Interviewer: What surface does this nanobody cover on its target, a DUF4031 domain-containing protein from Actinomycetota? Both chains are numbered sequentially, without antibody numbering.

The target is: MIYVDSPVWPAHGRLWAHLVSDTSLAELHIFAELLGAPRRGFDRDHYDIPSERVPVAIWLGAQATTSRHIARMLRAAGLRRPKHLTTPRPDLPVFLG

The starting nanobody is: QVQLVESGGGSVQPGGSLRLSCVVSGYGVSTFSKGWFRQVPGKGLEWVSGILAKDGRKYYADSVKGRFTISQDNAKNTVYLQMNSLKPEDTAMYYCAARDNAVYYVRESLYWGKGTQVTVSS

Predicted structure:
């Protein structure tokens, strides 16, 4: 299943949302390709997508959910590394853990 | 078999209007989400607008908001795109698309028309 949260994270003059899969990164990459989300928006376990792409993600079948729920799914699936064990992303928003 | 047939494309001057239609036929198509994509030759496919089957909510790409209006006639399984204030950058092949919400994998859930050309030139 693909999930998207609300586009409330400000960065680079835009609002951003997170796009994740609870199944696999392969599913996520296929979905992102259809969405037109560039690979540079991929950060280890999710895509950062701008607010204008959230409606098309929902139309393509992404489930709207909370950032808290996304963080739980990534942690439970073993897809998310703790922030203190990773190099920070200097120019993209860091999703809540 | 699910089939999507677009019509209403053509040539128009900047500032003009066109109305695209798409008839969706086949088993269960009344429950499908319906929408429009476009493609400029040599570029990727761009989503334009869509209607969710779940609640009828309408969405638009930022580049067309305020100029394009999507609508549907559920009795005819037809989706429309009213395109006003057309610009040269709206020139593209426009594809009707339908999504079967019961299909789990997104790529297998999509049906496409053959497209209708829209050309906006002065």
């Amino acid at each position: 299943m693909i999930y998207v949260d609300s586009p409330v994270w400000p960065a680079h003059g835009r609002l951003w949302a997170h796009l994740v899969s609870d199944t696999s990164l392969a599913e996520l990459h296929i979905f992102a390709e259809l969405l037109g989300a560039p690979r540079r928006g991929f950060d280890r376990d999710h895509y950062d997508i701008p607010s204008e792409r959230v409606p098309v993600a929902i139309w393509l079948g992404a489930q709207a959910t909370t950032s808290r729920h996304i963080a739980r799914m990534l942690r439970a699936a073993g897809l998310r590394r703790p922030k203190h064990l990773t190099t920070p992303r200097p120019d993209l928003p860091v999703f809540l853990g | 078999q699910v089939q999507l047939v677009e019509s209403g494309g053509g040539s128009v001057q900047p500032g003009g209007s066109l109305r695209l239609s798409c008839v969706v036929s086949g088993y269960g198509v009344s429950t499908f989400s319906k929408g429009w994509f476009r493609q400029v030759p040599g570029k990727g496919l761009e989503w334009v607008s869509g209607i969710l089957a779940k609640d009828g909510r309408k969405y638009y790409a930022d580049s067309v908001k305020g100029r394009f209006t999507i609508s549907q006639d559920n009795a005819k399984n037809t989706v429309y795109l009213q395109m006003n204030s057309l610009k040269p950058e709206d020139t593209a092949m426009y594809y009707c698309a339908a999504r079967d919400n019961a299909v789990y994998y997104v790529r297998e859930s999509l049906y496409w028309g053959k497209g209708t050309q829209v050309t906006v030139s002065s």

Designer: It covers a largely hydrophobic helical patch: target F31 and L34 on one helix, and P55, V56, I58, W59 and L60 on another, with loop residue T23 at the edge. Every structure and outcome here is computed, and none is measured.

Interviewer: The first trial pairs G35V in CDR1 with Y104L in CDR3. How well does it bind?

Designer: Far less well, by prediction. Binder G35 grazes target W59, and Y104 hydrogen-bonds to target T23. Valine adds bulk and leucine lacks the hydroxyl, but the variant has no reliable placement, so neither can be singled out.

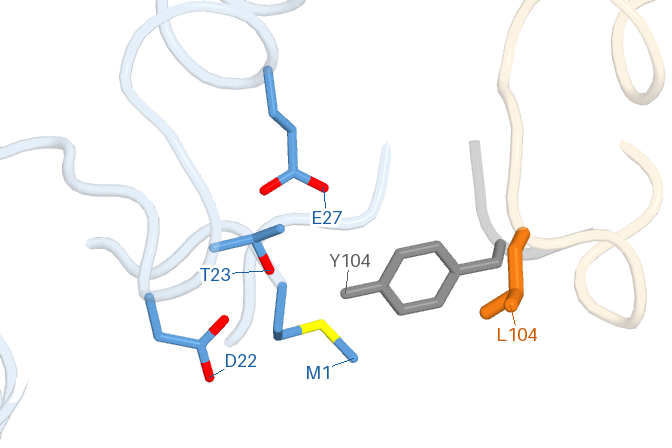
Y104L near target M1, D22, T23 and E27, with the old side chain gray, the new one orange and the target blue. Dashes in these pictures mark polar contacts in a single prediction; only those that persist from model to model count as bonds in the text.

Interviewer: Will I51L and Y59N in CDR2, with L110Y in CDR3, bind worse?

Designer: Yes, it is predicted to. Binder I51 makes a backbone hydrogen bond to target W59, Y59 rests on target P55, and L110 nestles among target L34, W59 and L60. Adding polar groups to these greasy contacts may hurt, though the new pose is too uncertain to say.

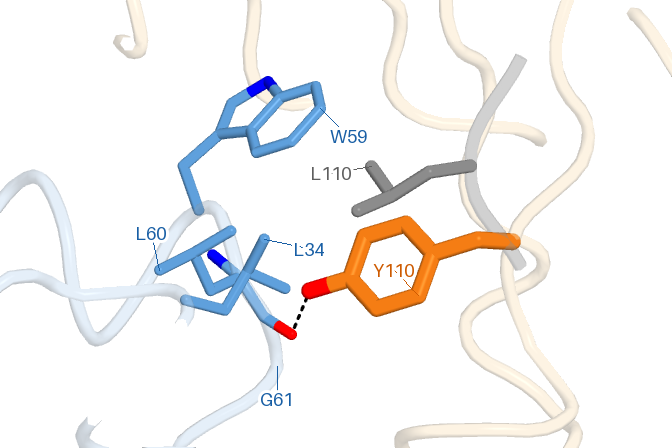
L110Y beside target L34, W59, L60 and G61.

Interviewer: Is G35E with Y59H and Y104T likely to gain or lose affinity?

Designer: It is expected to lose a great deal. Glutamate would put a charge beside target W59, while the tyrosines meeting target P55 and T23 both shrink. No dependable complex emerges to separate those effects.

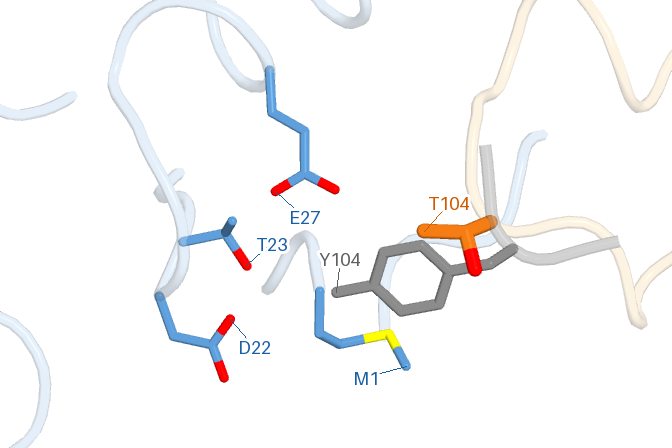
Y104T near target M1, D22, T23 and E27.

Interviewer: Should L52K in CDR2, Y59H, and V106I in CDR3 go into affinity maturation?

Designer: No, together they weaken predicted binding. Binder L52 lies against target I58 and W59, and V106 against F31, L34 and L60. Lysine may suit that hydrophobic surface poorly, and histidine changes the contact with P55, but the variant's position is unresolved.

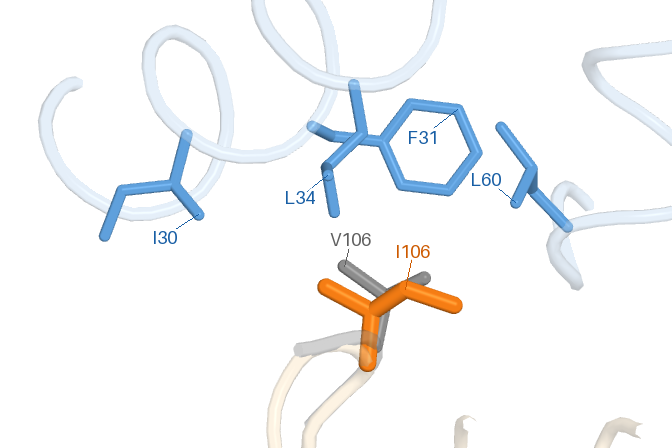
V106I beside target I30, F31, L34 and L60.

Interviewer: Evaluate Y59F with L110E: better, worse or equivalent?

Designer: Far worse in the model, with no trustworthy pose. The ring facing target P55 only loses a hydroxyl, so I suspect the glutamate, which would bury a charge among target L34, W59 and L60.

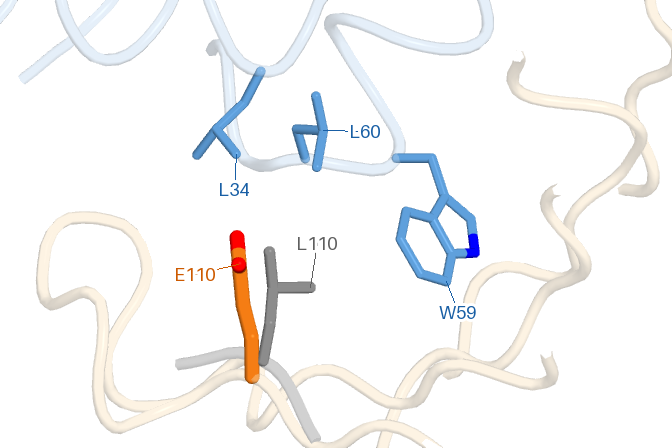
L110E beside target L34, W59 and L60.

Interviewer: Are R99K and L110S, both in CDR3, tolerated?

Designer: No, predicted affinity falls sharply. Binder R99 leans on target W59 and L60 and hydrogen-bonds to the L60 backbone. Lysine might not reproduce that, and serine gives up leucine's hydrophobic bulk. Without a convincing pose these remain inferences, and the start is still our working design.

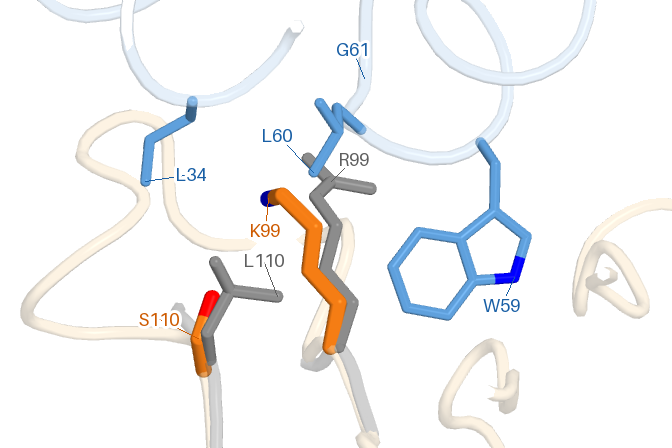
R99K and L110S near target L34, W59, L60 and G61.

Interviewer: How does it bind after S33N in CDR1, Y59L, and N101I in CDR3?

Designer: Probably better than before. Binder N33 keeps serine's contact with target W59 and adds a hydrogen bond to its backbone. L59 still covers target P55, and I101 brushes W59, L60 and G61, where asparagine had no steady contact. These gains seem to outweigh losses that include the hydrogen bonds from binder I51 and Y104. The swaps share the credit and all enter the working design.

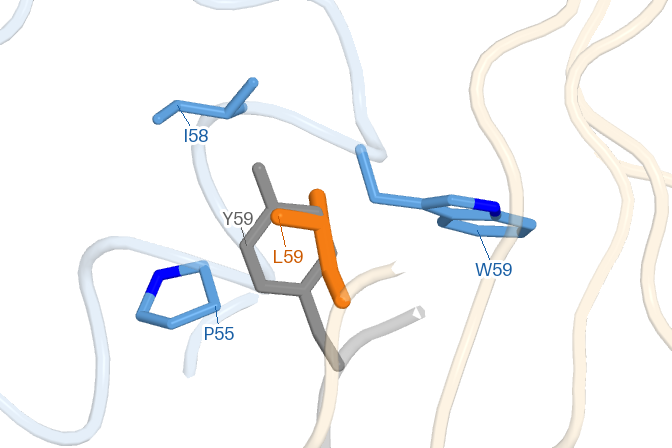
Y59L beside target P55, I58 and W59.

Interviewer: Will adding L52N, with V103R and Y104R in CDR3, make binding worse?

Designer: No, it is predicted to improve. Binder Y104 has been lying against target M1 and E27. Arginine keeps M1 and forms a salt bridge with target D22, a plausible source of the gain. R103 finds no steady partner, and N52 only skims target W59, giving up leucine's packing. Elsewhere, binder I51 regains its hydrogen bond, R57 reaches target P55 and Y105 reaches T23. All three swaps carry forward.

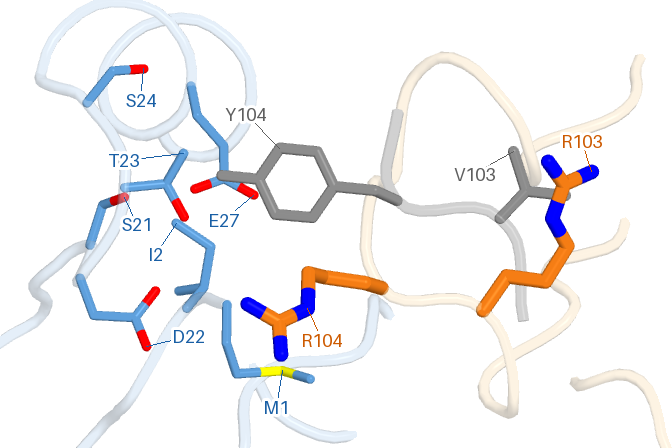
Y104R and V103R near target M1, D22, T23 and E27.

Interviewer: Do N52K and L59V gain or lose affinity?

Designer: They are likely to lose it. Binder K52 makes only glancing contact with target I58 and W59. Valine seems too short to reach target P55 and W59 as L59 does, and binder R57 leaves P55 too. The working design stays.

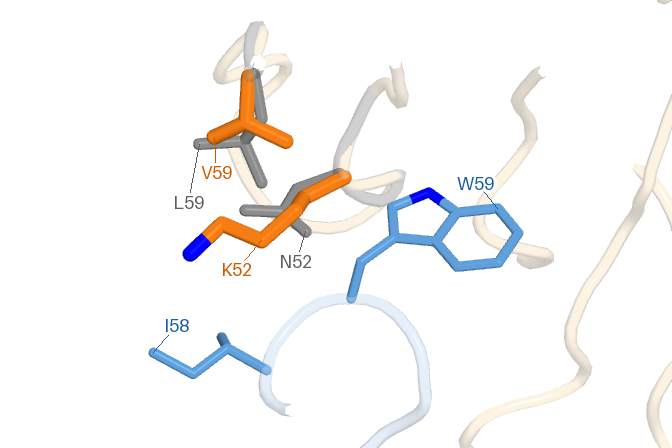
L59V and N52K near target I58 and W59.

Interviewer: Should G35Y, R104Q and L110M go forward?

Designer: No, they badly undermine predicted binding, leaving no credible pose. Tyrosine may crowd target W59, neutral glutamine cannot form the salt bridge with target D22, and methionine reshapes the contact with L34 and L60.

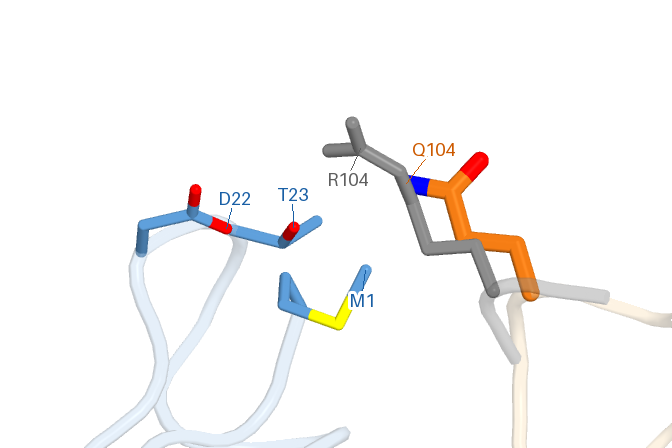
R104Q near target M1, D22 and T23.

Interviewer: How do you rate I51V with R99T?

Designer: A better binder, as modelled. Binder V51 keeps the backbone hydrogen bond to target W59. T99 still touches target L60 but loses arginine's hydrogen bond. The smaller side chains may let the binder settle differently: R104 gains a backbone-to-backbone hydrogen bond with target M1, V106 trades target L34 for I2, and framework F37 picks up L34. Binder D62 also stops crowding the like-charged target E52. Both swaps join the working design.

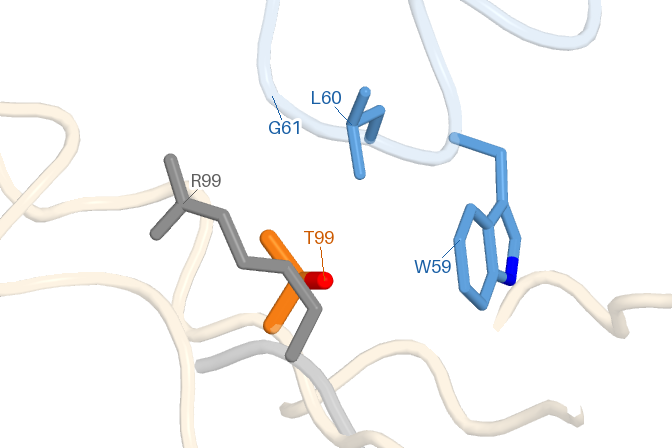
R99T beside target W59, L60 and G61.

Interviewer: Can it tolerate K34N in CDR1, with A97N and V106M in CDR3?

Designer: No, computed affinity drops. Binder position 34 loses its backbone hydrogen bond to target W59, and N97, like alanine, hardly meets W59. M106 reaches target I30 and P90 but gives up I2 and valine's backbone hydrogen bond to E27. The added packing apparently fails to compensate.

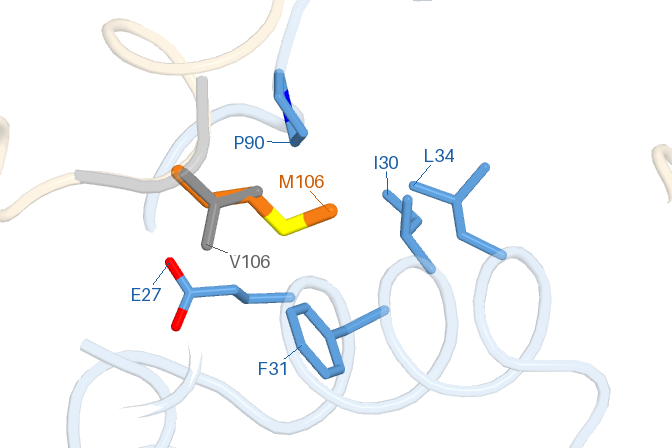
V106M among target E27, I30, F31, L34 and P90.

Interviewer: How well does it bind with N52H, R104S and V106H?

Designer: Far less well, the prediction says. Binder H52 gains packing and a hydrogen bond to the target I58 backbone. But S104 loses target M1 and D22, and H106 leaves I2, E27 and F31, only brushing I30 and L34. The binder shifts, perhaps because CDR3 has lost its hold.

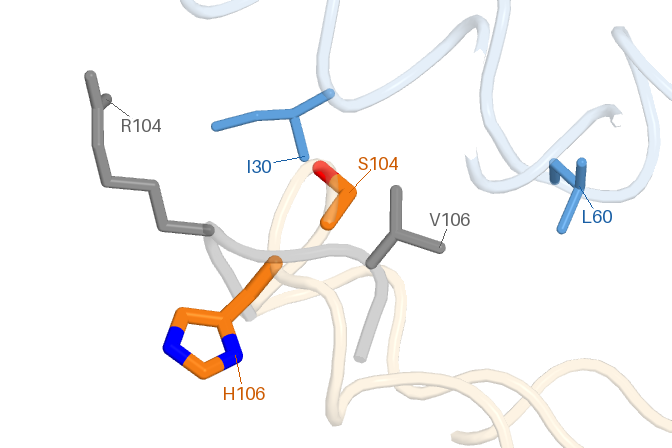
V106H and R104S near target I30 and L60.

Interviewer: Will K34I, with T99D and Y105P in CDR3, bind worse?

Designer: Yes, far worse by prediction, and in a different pose. Binder I34 keeps the backbone bond to target W59, and D99 still meets L60, though it brings a charge to that leucine. P105 loses tyrosine's contact with target T23, and its rigid ring may distort the loop.

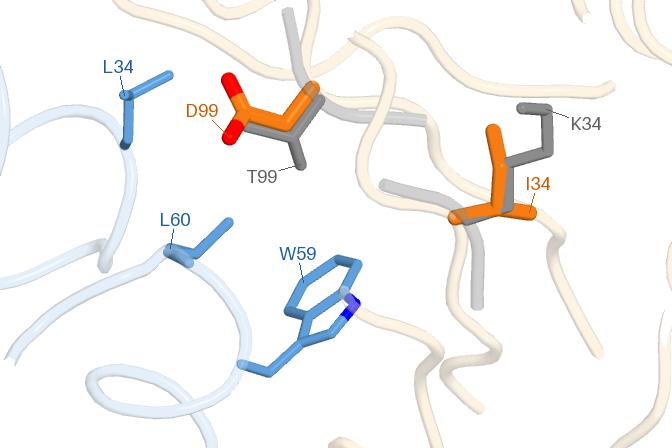
T99D and K34I near target L34, W59 and L60.

Interviewer: Is V51I with N52R and R104P a gain or a loss?

Designer: A large predicted loss. The binder docks differently, with R52 against target I58 and I51 no longer bonded to W59. Isoleucine made that bond in earlier designs, so I suspect the proline more. It has neither a positive charge for target D22 nor a backbone NH, and it loses M1.

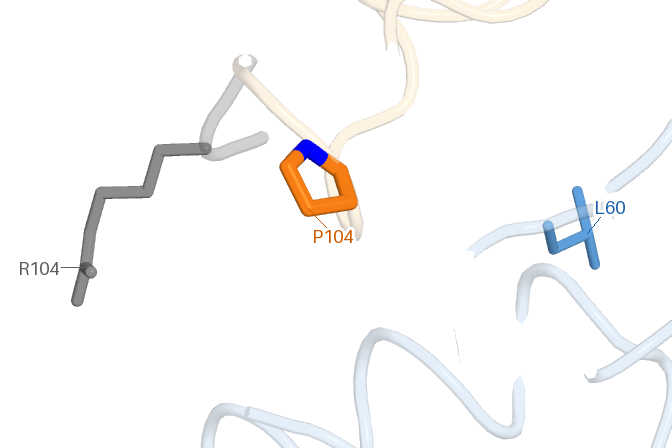
R104P near target L60.

Interviewer: Do R103I and R104Y belong in the maturation round?

Designer: No, modelled binding is much weaker. Binder 103 loses only a faint touch on target M1. Y104 meets target I2 and F31 and hydrogen-bonds to the I2 backbone, but abandons M1 and D22 as the pose shifts. Those new contacts seem a poor substitute for arginine's.

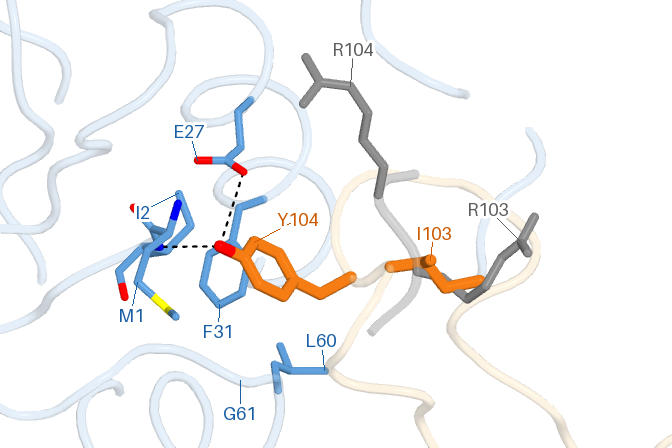
R104Y and R103I near target M1, I2, E27 and F31.

Interviewer: What is your verdict on T99R, I101L and R104P?

Designer: A far worse binder, as computed. Binder R99 recovers its hydrogen bond to the target L60 backbone, but L101 loosens on G61, and P104 loses M1 and D22. The pose shifts, which again suggests that R104 helps hold CDR3 in place.

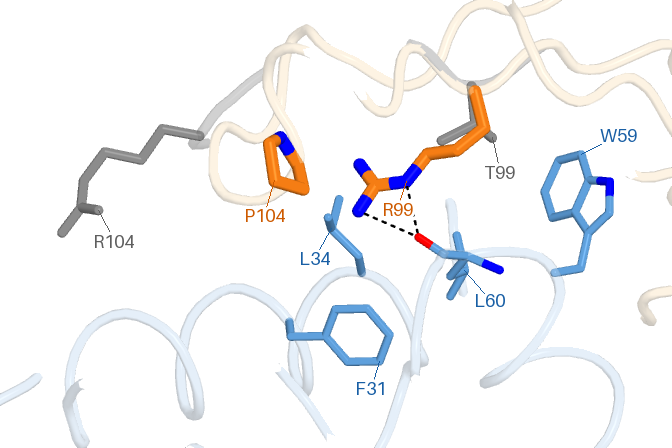
T99R and R104P near target F31, L34, W59 and L60.

Interviewer: Are G35F and L110F tolerated?

Designer: No, much of the predicted affinity goes. Both rings find partners: binder F35 meets target W59 and L60, and F110 adds L34 to its contact with L60. Yet binder K34 loses its hydrogen bond to W59, and framework F37 and W47 lose W59 too. The added bulk may displace the tryptophan's existing partners.

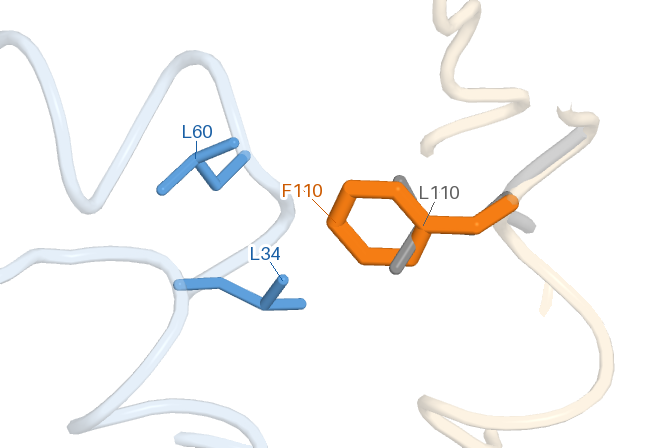
L110F beside target L34 and L60.

Interviewer: How does it fare after N33Q and R103K?

Designer: Far worse in the prediction, conservative as they look. Binder Q33 keeps asparagine's packing and hydrogen bond with target W59, and K103 loses only slight contact with M1. Those local changes don't explain the size of the drop. The pose does shift, breaking the binder's K34 bond to W59 and its F37 and R57 contacts with target L34 and P55.

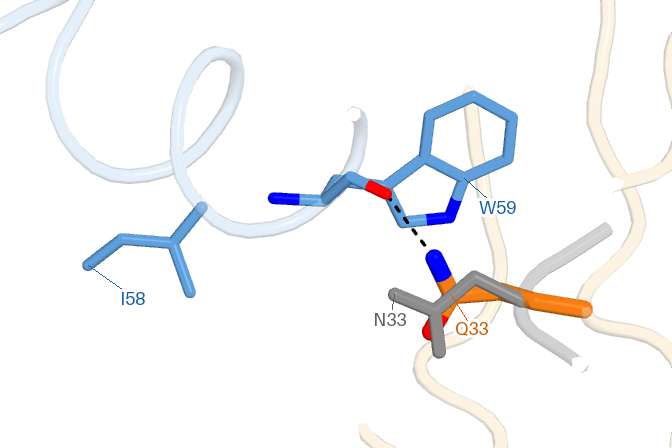
N33Q beside target I58 and W59.

Interviewer: Which design comes out best overall?

Designer: The one carrying S33N, I51V, L52N, Y59L, R99T, N101I, V103R and Y104R. It is predicted to bind far better than the start, with a confidently modelled interface.

Its sequence is: QVQLVESGGGSVQPGGSLRLSCVVSGYGVSTFNKGWFRQVPGKGLEWVSGVNAKDGRKLYADSVKGRFTISQDNAKNTVYLQMNSLKPEDTAMYYCAATDIARRYVRESLYWGKGTQVTVSS

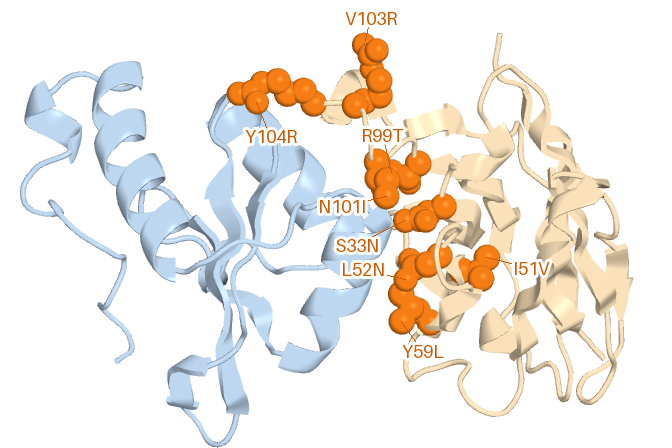
The final complex, with the target pale blue, the binder pale orange and side chains that differ from the start as orange spheres.

Interviewer: What does this target want from a binder?

Designer: The predictions favor a close fit around target W59, with hydrogen bonds from binder N33 and the backbones of K34 and V51, and aromatic packing from framework F37 and W47. They favor leucine at binder 59 against target P55, threonine at 99 and leucine at 110 against L60, isoleucine at 101 against G61, and compact valine at 106 against I2, E27 and F31. At the polar edge, they favor arginine at binder 104, engaging target M1 and D22, with Y105 on T23.

They argue against enlarging binder G35, replacing L110 or R104, putting a positive charge at 52, or placing proline at 104 or 105. Every trial combines swaps, so each individual preference is an inference. Across them, extra contacts seem to help little when they cost the hydrogen bonds around target W59 or the hold on M1 and D22.